# Fitting a nanobody to a strand and helix of lumazine synthase

An exposed β-strand beside an α-helix poses a mixed chemical problem. The strand offers backbone groups that need well-aligned hydrogen-bond partners, while the helix sets polar side chains right next to greasy ones. A binder has to cover the nonpolar surface without burying polar groups unpaired.

The target here is 6,7-dimethyl-8-ribityllumazine synthase from Verrucomicrobiota, and the binder is a 125-residue nanobody. Every structure and outcome below is a computed prediction, with no binding measurements involved.

Target sequence: MSSAQPIRPRMVGKATFSFALVASQYNQEYVQGLVTHAHQELNELEPGCTATLVWAPGAFEIPLLAKLVAEKKKYNAILALGVVLQGATAHADLIGRAVTDSLQRISLEYSVPVINEVLLLQNEDQARQRCLELELNRGIEAARAAVSSARTVREIVSKL

Starting nanobody: QVQLVESGGGSVQAGGSLRLSCVASGDISRIKTMGWFRQAPGKEREGVAALNTGDGSTYYADSVKGRFTVSLDNAKNTVYLQMNSLKPEDTALYYCAASRLRGIGGIYKQLFEYWGQGTQVTVSA

Computed backbone of the complex, before any changes:
């Protein structure tokens, strides 16, 4: 048999993005709003993307789960989503600072964007505004940051 | 779009069994989670069971663990809810739901994008 011409190797598939959402179970109504809006915006910006939602017991546990997610090296960005109402706990500021520091360390250790939207909010009016309503929605902002960061990382890495 | 059609509801005596079916059609290639919700009169719709379409992992509400089983037939694009040891408290309208979001650790109705019309389950004392 004459050999068929070799199939041109598939040099570049149209790679899609994969996102992970690590969300706190505290203040569920508001966190579910963040998740819903982030998921919808991710699909608008990257219609072929996939998304995985992981529930954390509370905001303080988000960094541990984000680390486990990052270790899988399957995700182009991780969205940390939570709501801490300052009137509900005396340690809200401490939680927010510990979470922020840990998430940044995870991002650098595993070379993956980690978008921090573990929100420290004064009251339920702010939570409704930031998590449920469209104009100032932090879930939408998280998705935009996640897509922008994932695209930038992929582009830079491909050109280094 | 995705269409979900439930069947298999009906009336049964307490202690009995029913199997619900939900056939999915349309643009289903991106569905990552399928699940069952129920709504009793005057109550909020609540999660019952869910299944990840990729790896088959399952989640159950505490109230149904050990009695209900969710399963998927990929060839028929059909998710089932086998309901055993039924109680009057299980009386509700049962909805099939689907999502493009793969969920781990919970069953939350706000995360489901597609819904069926519902099938009634009635359990007599």
């Amino acid at each position: 048999m004459s050999s068929a011409q070799p199939i041109r190797p598939r040099m570049v598939g149209k790679a899609t993005f994969s996102f992970a959402l690590v969300a706190s179970q505290y203040n569920q109504e508001y966190v579910q709003g963040l998740v819903t809006h982030a998921h919808q915006e991710l699909n608008e910006l990257e219609p072929g993307c996939t998304a995985t939602l992981v529930w954390a017991p509370g905001a303080f546990e988000i960094p541990l789960l984000a680390k486990l997610v990052a270790e899988k090296k399957k995700y182009n960005a991780i969205l940390a989503l939570g709501v801490v109402l300052q009137g509900a706990t005396a340690h809200a500021d401490l939680i927010g600072r510990a979470v922020t520091d840990s998430l940044q360390r995870i991002s650098l250790e595993y070379s993956v964007p980690v978008i921090n939207e573990v929100l420290l909010l004064q009251n339920e009016d702010q939570a409704r505004q930031r998590c449920l309503e469209l104009e100032l929605n932090r879930g939408i902002e998280a998705a935009r940051a996640a897509v922008s960061s994932a695209r930038t990382v992929r582009e830079i890495v491909s050109k280094l | 779009q995705v269409q979900l059609v439930e069947s298999g509801g009906g009336s049964v005596q307490a202690g009995g069994s029913l199997r619900l079916s939900c056939v999915a059609s349309g643009d289903i290639s991106r569905i990552k989670t399928m699940g069952w919700f129920r709504q009793a009169p005057g109550k909020e719709r609540e999660g019952v069971a869910a299944l990840n379409t990729g790896d088959g992992s399952t989640y159950y509400a505490d109230s149904v663990k050990g009695r209900f089983t969710v399963s998927l037939d990929n060839a028929k694009n059909t998710v089932y809810l086998q309901m055993n040891s039924l109680k009057p408290e299980d009386t509700a309208l049962y909805y099939c739901a689907a999502s493009r979001l793969r969920g781990i650790g919970g069953i939350y109705k706000q995360l489901f994008e597609y819904w069926g019309q519902g099938t009634q389950v009635t359990v007599s004392a």

Numbering runs sequentially along each chain and follows no antibody scheme. The nanobody's CDR3 loop lies along the target's strand, around Ala51 to Trp55, and against the helix that carries Gln28 to Asn43. Each trial makes one mutation in the baseline, meaning the best design so far.

## Where CDR3 meets the strand

Trial 1 changes the binder's Leu101 to Phe, and the modelled interaction gets weaker. Leucine nestles against the target's His39, Ala51 and Leu53, between helix and strand. With phenylalanine, the nanobody cannot be placed reliably. Both residues are hydrophobic, so the likely problem is shape: a broad, rigid ring may not fit where a branched chain does.

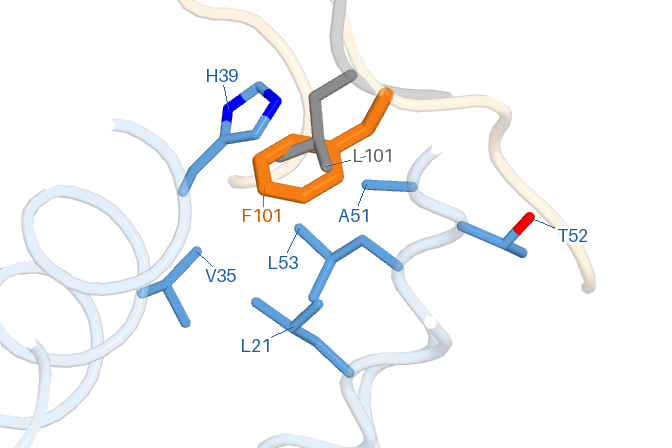
Leu101 to Phe near the target's His39, Ala51 and Leu53, with the old side chain gray, the new one orange and target residues blue. The close-ups each come from a single predicted structure, whose polar contacts are dashed; a bond that most other predictions lack is treated as absent in the text.

Next door, trial 2 takes Arg100 to Phe and weakens the modelled interaction. Arginine rests against the target's Asn43, whereas the ring only grazes His39. The binder's Arg30 also loses its hydrogen bonds to the backbone of target Pro47 and Cys49, and Tyr108 no longer leans on target Gln28. A long, flexible side chain seems better suited to this polar end of the helix.

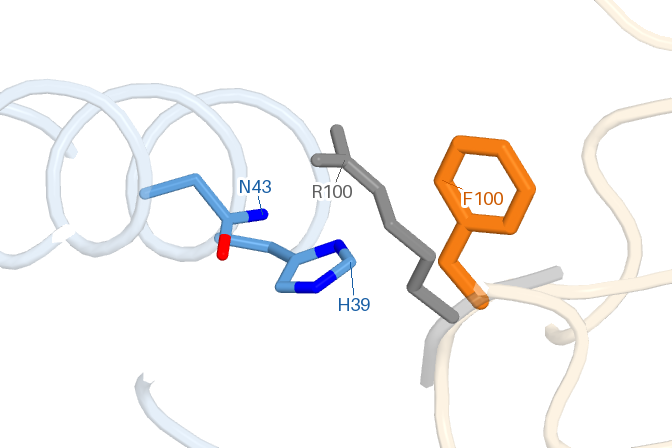
Arg100 to Phe, with the target's His39 and Asn43.

In trial 3, Arg102 to Tyr, the modelled interaction becomes much weaker. Arg102 pairs its backbone with the target's Ala51 and Leu53, as neighboring strands do in a sheet, and lies against Thr52. Tyrosine would remove a positive charge near the target's Lys74, which sounds helpful, yet no dependable binding arrangement emerges. The ring may disturb the pairing, though there are no trustworthy new contacts to confirm it.

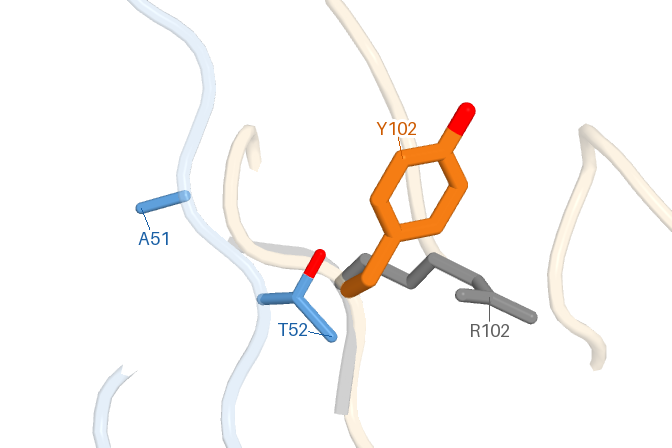
Arg102 to Tyr, with the target's Ala51 and Thr52.

## Between the helix and the strand

Trial 4 swaps Tyr108 to Leu, giving a weaker modelled interaction. Tyrosine hydrogen-bonds to the target's Gln28 and lies against Gln28, Gln32 and Trp55. Leucine still touches Gln28 and Trp55 but has no hydroxyl and misses Gln32. The backbone of binder Gln110 also lets go of target Thr36. This patch probably rewards tyrosine's combination of a flat surface and a polar tip.

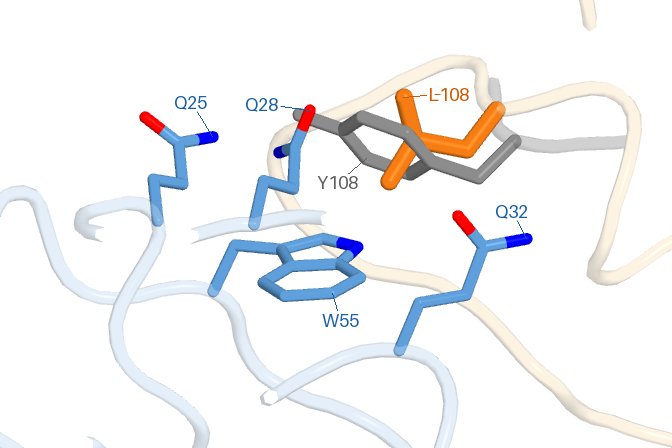
Tyr108 to Leu, with the target's Gln25, Gln28, Gln32 and Trp55.

With Leu101 to Asn in trial 5, the modelled interaction weakens sharply. Leucine's contacts with the target's His39, Ala51 and Leu53 give way to an uncertain placement of the whole binder. Asparagine resembles leucine in outline, but its amide needs hydrogen-bond partners, which this largely nonpolar spot may not supply.

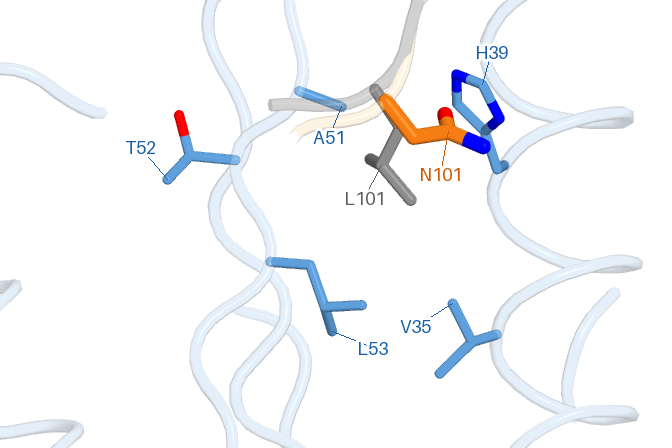
Leu101 to Asn, laid onto the baseline's pose, with the target's Val35, His39, Ala51 and Leu53.

Trial 6 enlarges Leu111 to Phe, and the modelled interaction comes out weaker. Leucine touches the target's Val35 and Leu53. Phenylalanine keeps both and adds Gln32 and Trp55, but the backbone hydrogen bond from binder Gln110 to target Thr36 disappears. The ring may nudge the loop out of position, a reminder that touching more residues need not mean fitting better.

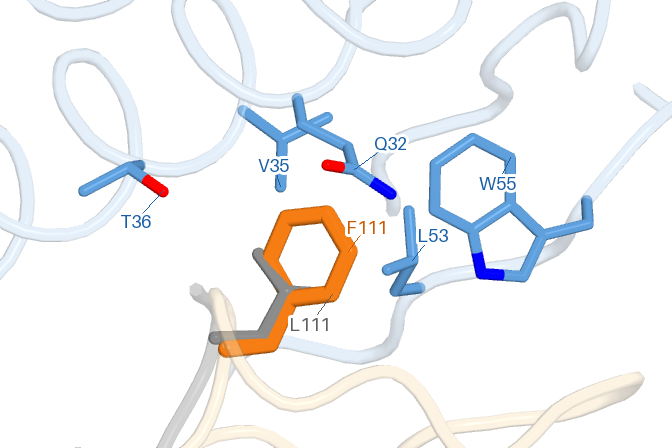
Leu111 to Phe, with the target's Gln32, Val35, Thr36, Leu53 and Trp55.

Reversing a charge with Glu113 to Lys in trial 7 leaves the modelled interaction weaker. Glutamate only brushes the target's His39, and lysine finds no lasting partner. Other contacts go too: binder Arg30 with target Cys49, Arg100 with target Asn43, and the Gln110 backbone with target Thr36. Glutamate may help position its surroundings despite its light direct contact.

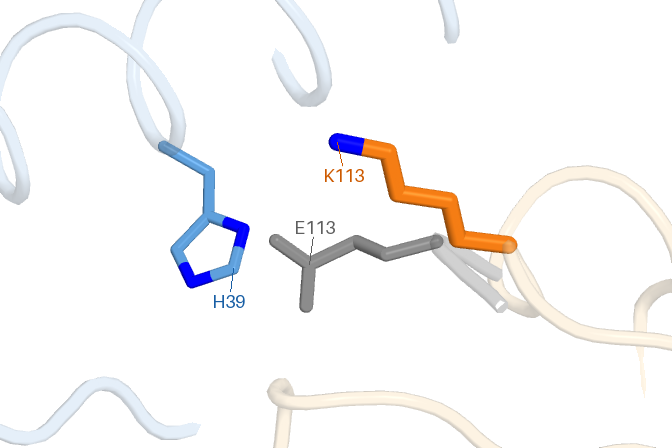
Glu113 to Lys, with the target's His39.

Trial 8 changes Leu111 to Asp, and the modelled interaction gets much stronger. Aspartate gives up leucine's contacts with the target's Val35 and Leu53 and accepts a hydrogen bond from Gln32. The binder's Lys32 now touches target Thr50, while binder Gln110 loses its hydrogen bonds to Gln32 and Thr36, and Arg30 loses its bond to target Cys49.

A short polar side chain plausibly suits the glutamine better than leucine or phenylalanine does, although these contacts alone do not explain so large a gain. Asp111 enters the baseline.

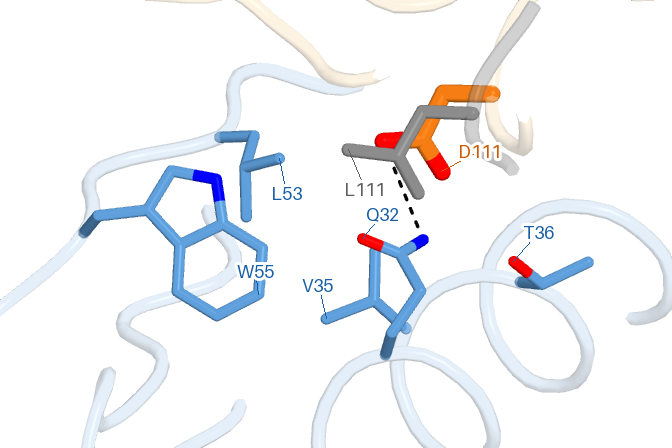
Leu111 to Asp, with the target's Gln32, Val35, Thr36, Leu53 and Trp55.

## Backbone pairing and the helix face

Trial 9 tries Arg102 to Val, and the modelled interaction weakens. Valine generally favors strands, and it preserves both the backbone pairing with the target's Ala51 and Leu53 and the contact with Thr52. Only the contact between binder Lys32 and target Thr50 drops out. Since tyrosine also falls short, arginine's reach or charge may matter in a way the contacts do not reveal.

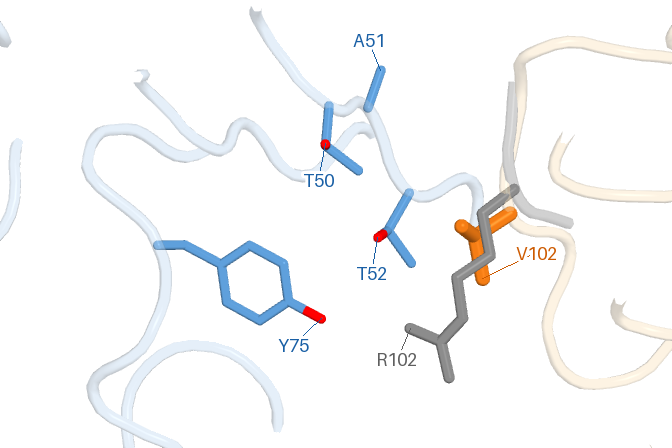
Arg102 to Val, with the target's Thr50, Ala51, Thr52 and Tyr75.

A far weaker modelled interaction follows Leu101 to Gly in trial 10. Nothing remains to fill the space by the target's His39, Ala51 and Leu53, and the predicted docking again becomes unreliable. Taken with phenylalanine and asparagine, this suggests that the spot needs both leucine's size and its hydrophobicity.

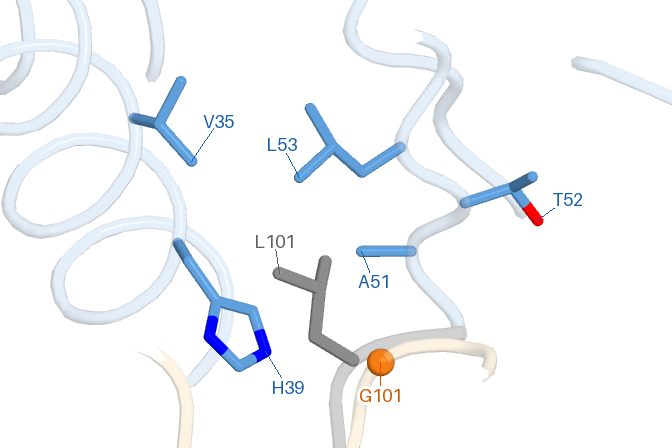
Leu101 to Gly, laid onto the baseline's pose, with the target's Val35, His39, Ala51 and Leu53.

Trial 11 trims Gln110 to Gly, and the modelled interaction grows stronger. In this baseline, glutamine merely rests against the target's Gln32. Glycine hydrogen-bonds through its backbone to both Gln32 and Thr36, probably because it can bend more freely and approach the helix more closely.

Elsewhere, binder Asp111 meets target Leu53, and hydrogen bonds form from binder Ile104 to target Trp55 and from Arg30 to target Cys49. The binder's Lys32 and Ile104 lose touch with target Thr50 and Thr52, respectively. Gly110 joins Asp111 in the baseline.

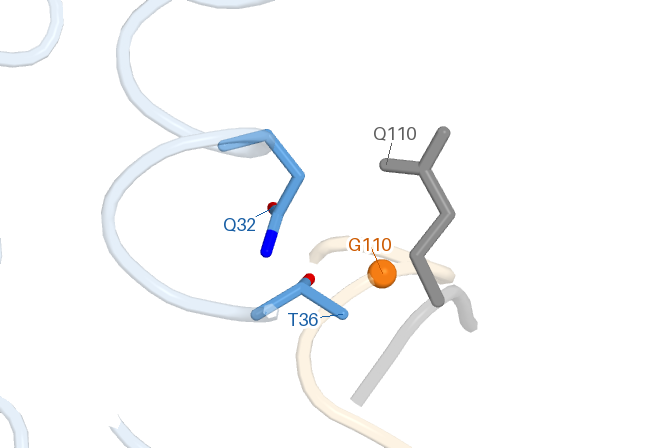
Gln110 to Gly, with the target's Gln32 and Thr36.

Shortening Glu113 to Asp in trial 12 makes the modelled interaction weaker. Glutamate now sits against the target's His39, which aspartate can only skim, and a regained contact between binder Lys32 and target Thr50 does not compensate. Lysine changes the charge and aspartate the length, so both properties may count here.

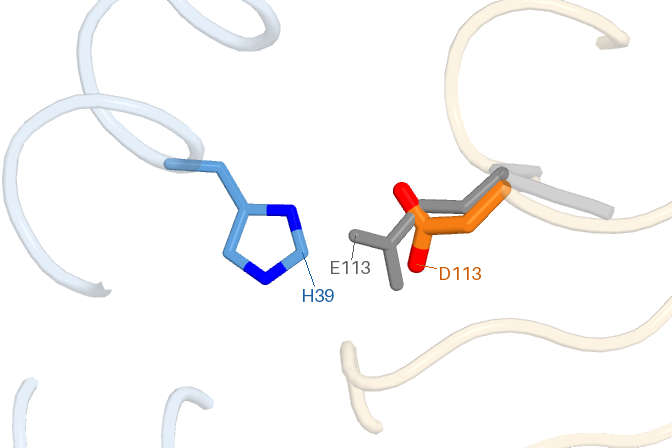
Glu113 to Asp, with the target's His39.

## Around the target's Trp55

Trial 13 changes Gly106 to Asp, and the modelled interaction stays about the same. Glycine hardly reaches the target's Trp55, while aspartate makes a hydrogen bond to Gln25. Meanwhile, binder Ile104 gains contact with target Thr52 but loses its backbone bond to Trp55, and binder Arg102 comes near the like-charged target Lys74. Gains and losses may cancel, and the baseline keeps glycine.

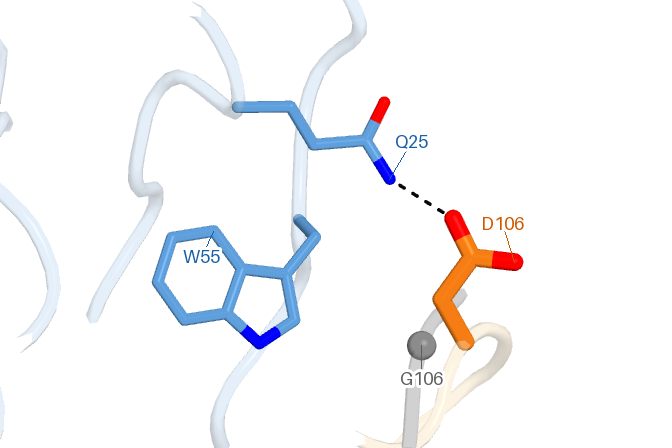
Gly106 to Asp, with the target's Gln25 and Trp55.

Gly103 to Ile, in trial 14, strengthens the modelled interaction. Glycine just grazes the target's Leu53, and isoleucine grazes Leu53 and Trp55. Binder Arg102 also approaches target Lys74, hardly an advantage. These light contacts explain little, but a β-branched residue may steady the extended backbone between Arg102 and Ile104, both of which pair with the target's strand. Ile103 is carried forward.

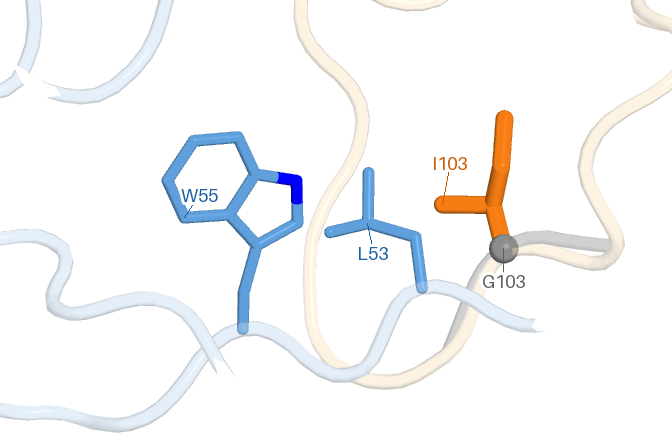
Gly103 to Ile, with the target's Leu53 and Trp55.

Trial 15 takes that new Ile103 to Ser, and the modelled interaction turns weaker. Serine keeps a faint contact with the target's Leu53 but loses Trp55, and a new hydrogen bond from the binder's Gly105 backbone to target Gln25 does not make up for it. Isoleucine's advantage over both serine and glycine is consistent with a role for branching or nonpolar bulk.

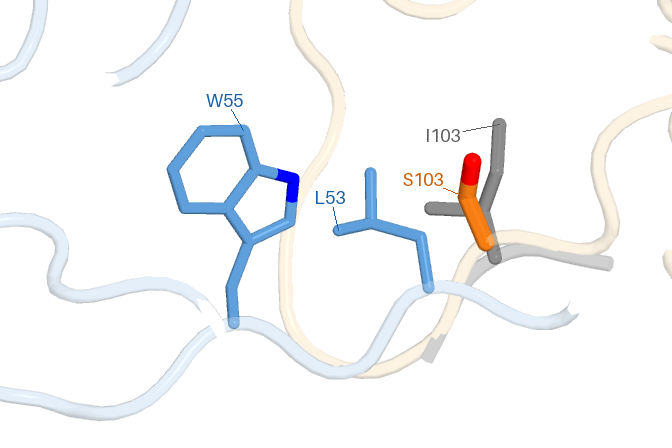
Ile103 to Ser, with the target's Leu53 and Trp55.

## CDR1 and the strand's side chains

Trial 16 moves to CDR1 with Arg30 to Ile, and the modelled interaction is essentially unchanged. Arginine hydrogen-bonds to the target's Asn43 and the backbone of Pro47, while isoleucine holds no steady contact. Binder Glu113 gains a hydrogen bond to target His39. That may offset the loss, or arginine's bonds may be worth little in competition with water. The baseline retains Arg30.

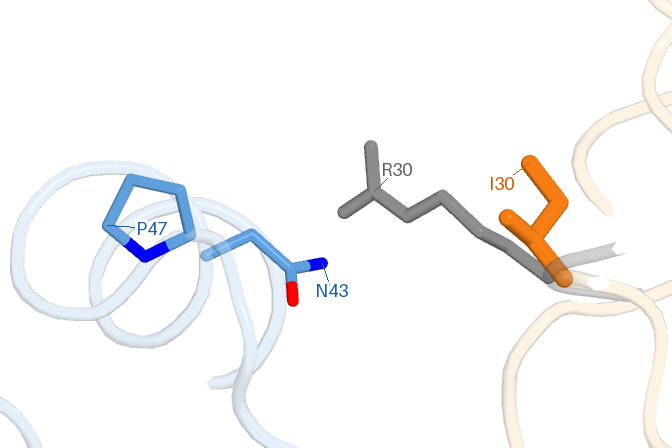
Arg30 to Ile, with the target's Asn43 and Pro47.

In trial 17, Ile104 to Phe, the modelled interaction holds about level. Both residues pair their backbones with the target's Leu53 and Trp55 and lie against Val54, and phenylalanine also reaches Thr52. The shared backbone bonds probably matter more than the exact shape of the hydrophobic side chain. Ile104 stays.

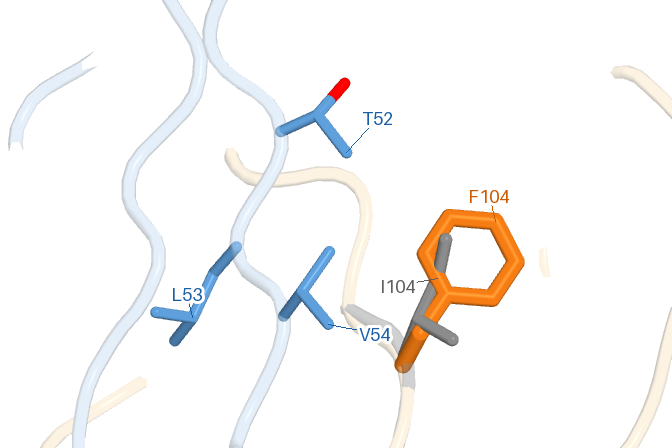
Ile104 to Phe, with the target's Thr52, Leu53 and Val54.

## What this target wants

The best design is the one from trial 14, carrying Gly103 to Ile, Gln110 to Gly and Leu111 to Asp. Its modelled interaction is much stronger than the starting nanobody's, and its interface is predicted with confidence.

Final nanobody: QVQLVESGGGSVQAGGSLRLSCVASGDISRIKTMGWFRQAPGKEREGVAALNTGDGSTYYADSVKGRFTVSLDNAKNTVYLQMNSLKPEDTALYYCAASRLRIIGGIYKGDFEYWGQGTQVTVSA

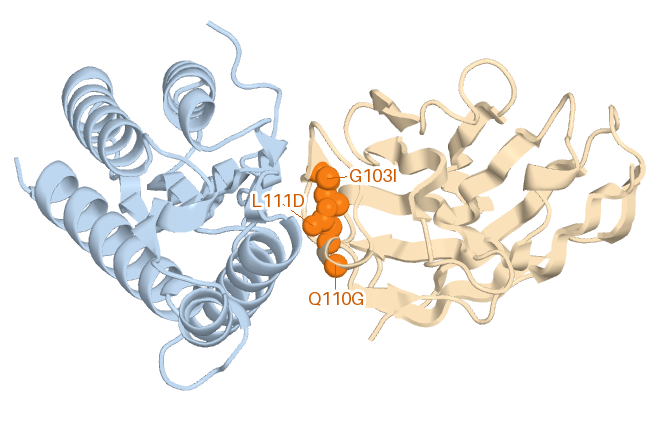
The final complex, with the target pale blue, the binder pale orange and side chains that differ from the start as orange spheres.

Along the target's strand, the predictions favor backbone pairing through binder positions 102 and 104. They prefer arginine at 102 despite the nearby target Lys74, branched isoleucine at 103, and either isoleucine or phenylalanine at 104. Leu101 appears to anchor the loop against the target's His39, Ala51 and Leu53, and no tested replacement preserves a reliable fit.

Toward the helix, they favor a close, polar fit. Binder Gly110 offers its backbone to the target's Gln32 and Thr36, while Asp111 hydrogen-bonds to target Gln32 and Trp55 in the final model. Tyr108 covers target Gln28 and Trp55, its hydrogen bond now going to Gln25. The long, charged Arg100 and Glu113 are preferred near the target's Asn43 and His39, while binder positions 30 and 106 look more forgiving.

The predictions argue against aromatic rings at binder positions 100, 101, 102 and 111, against a small or polar residue at 101 or 103, and against shortening or reversing the charge of Glu113. Here, extra bulk or an extra hydrogen bond seems to be worth little unless the loop stays well seated on both strand and helix.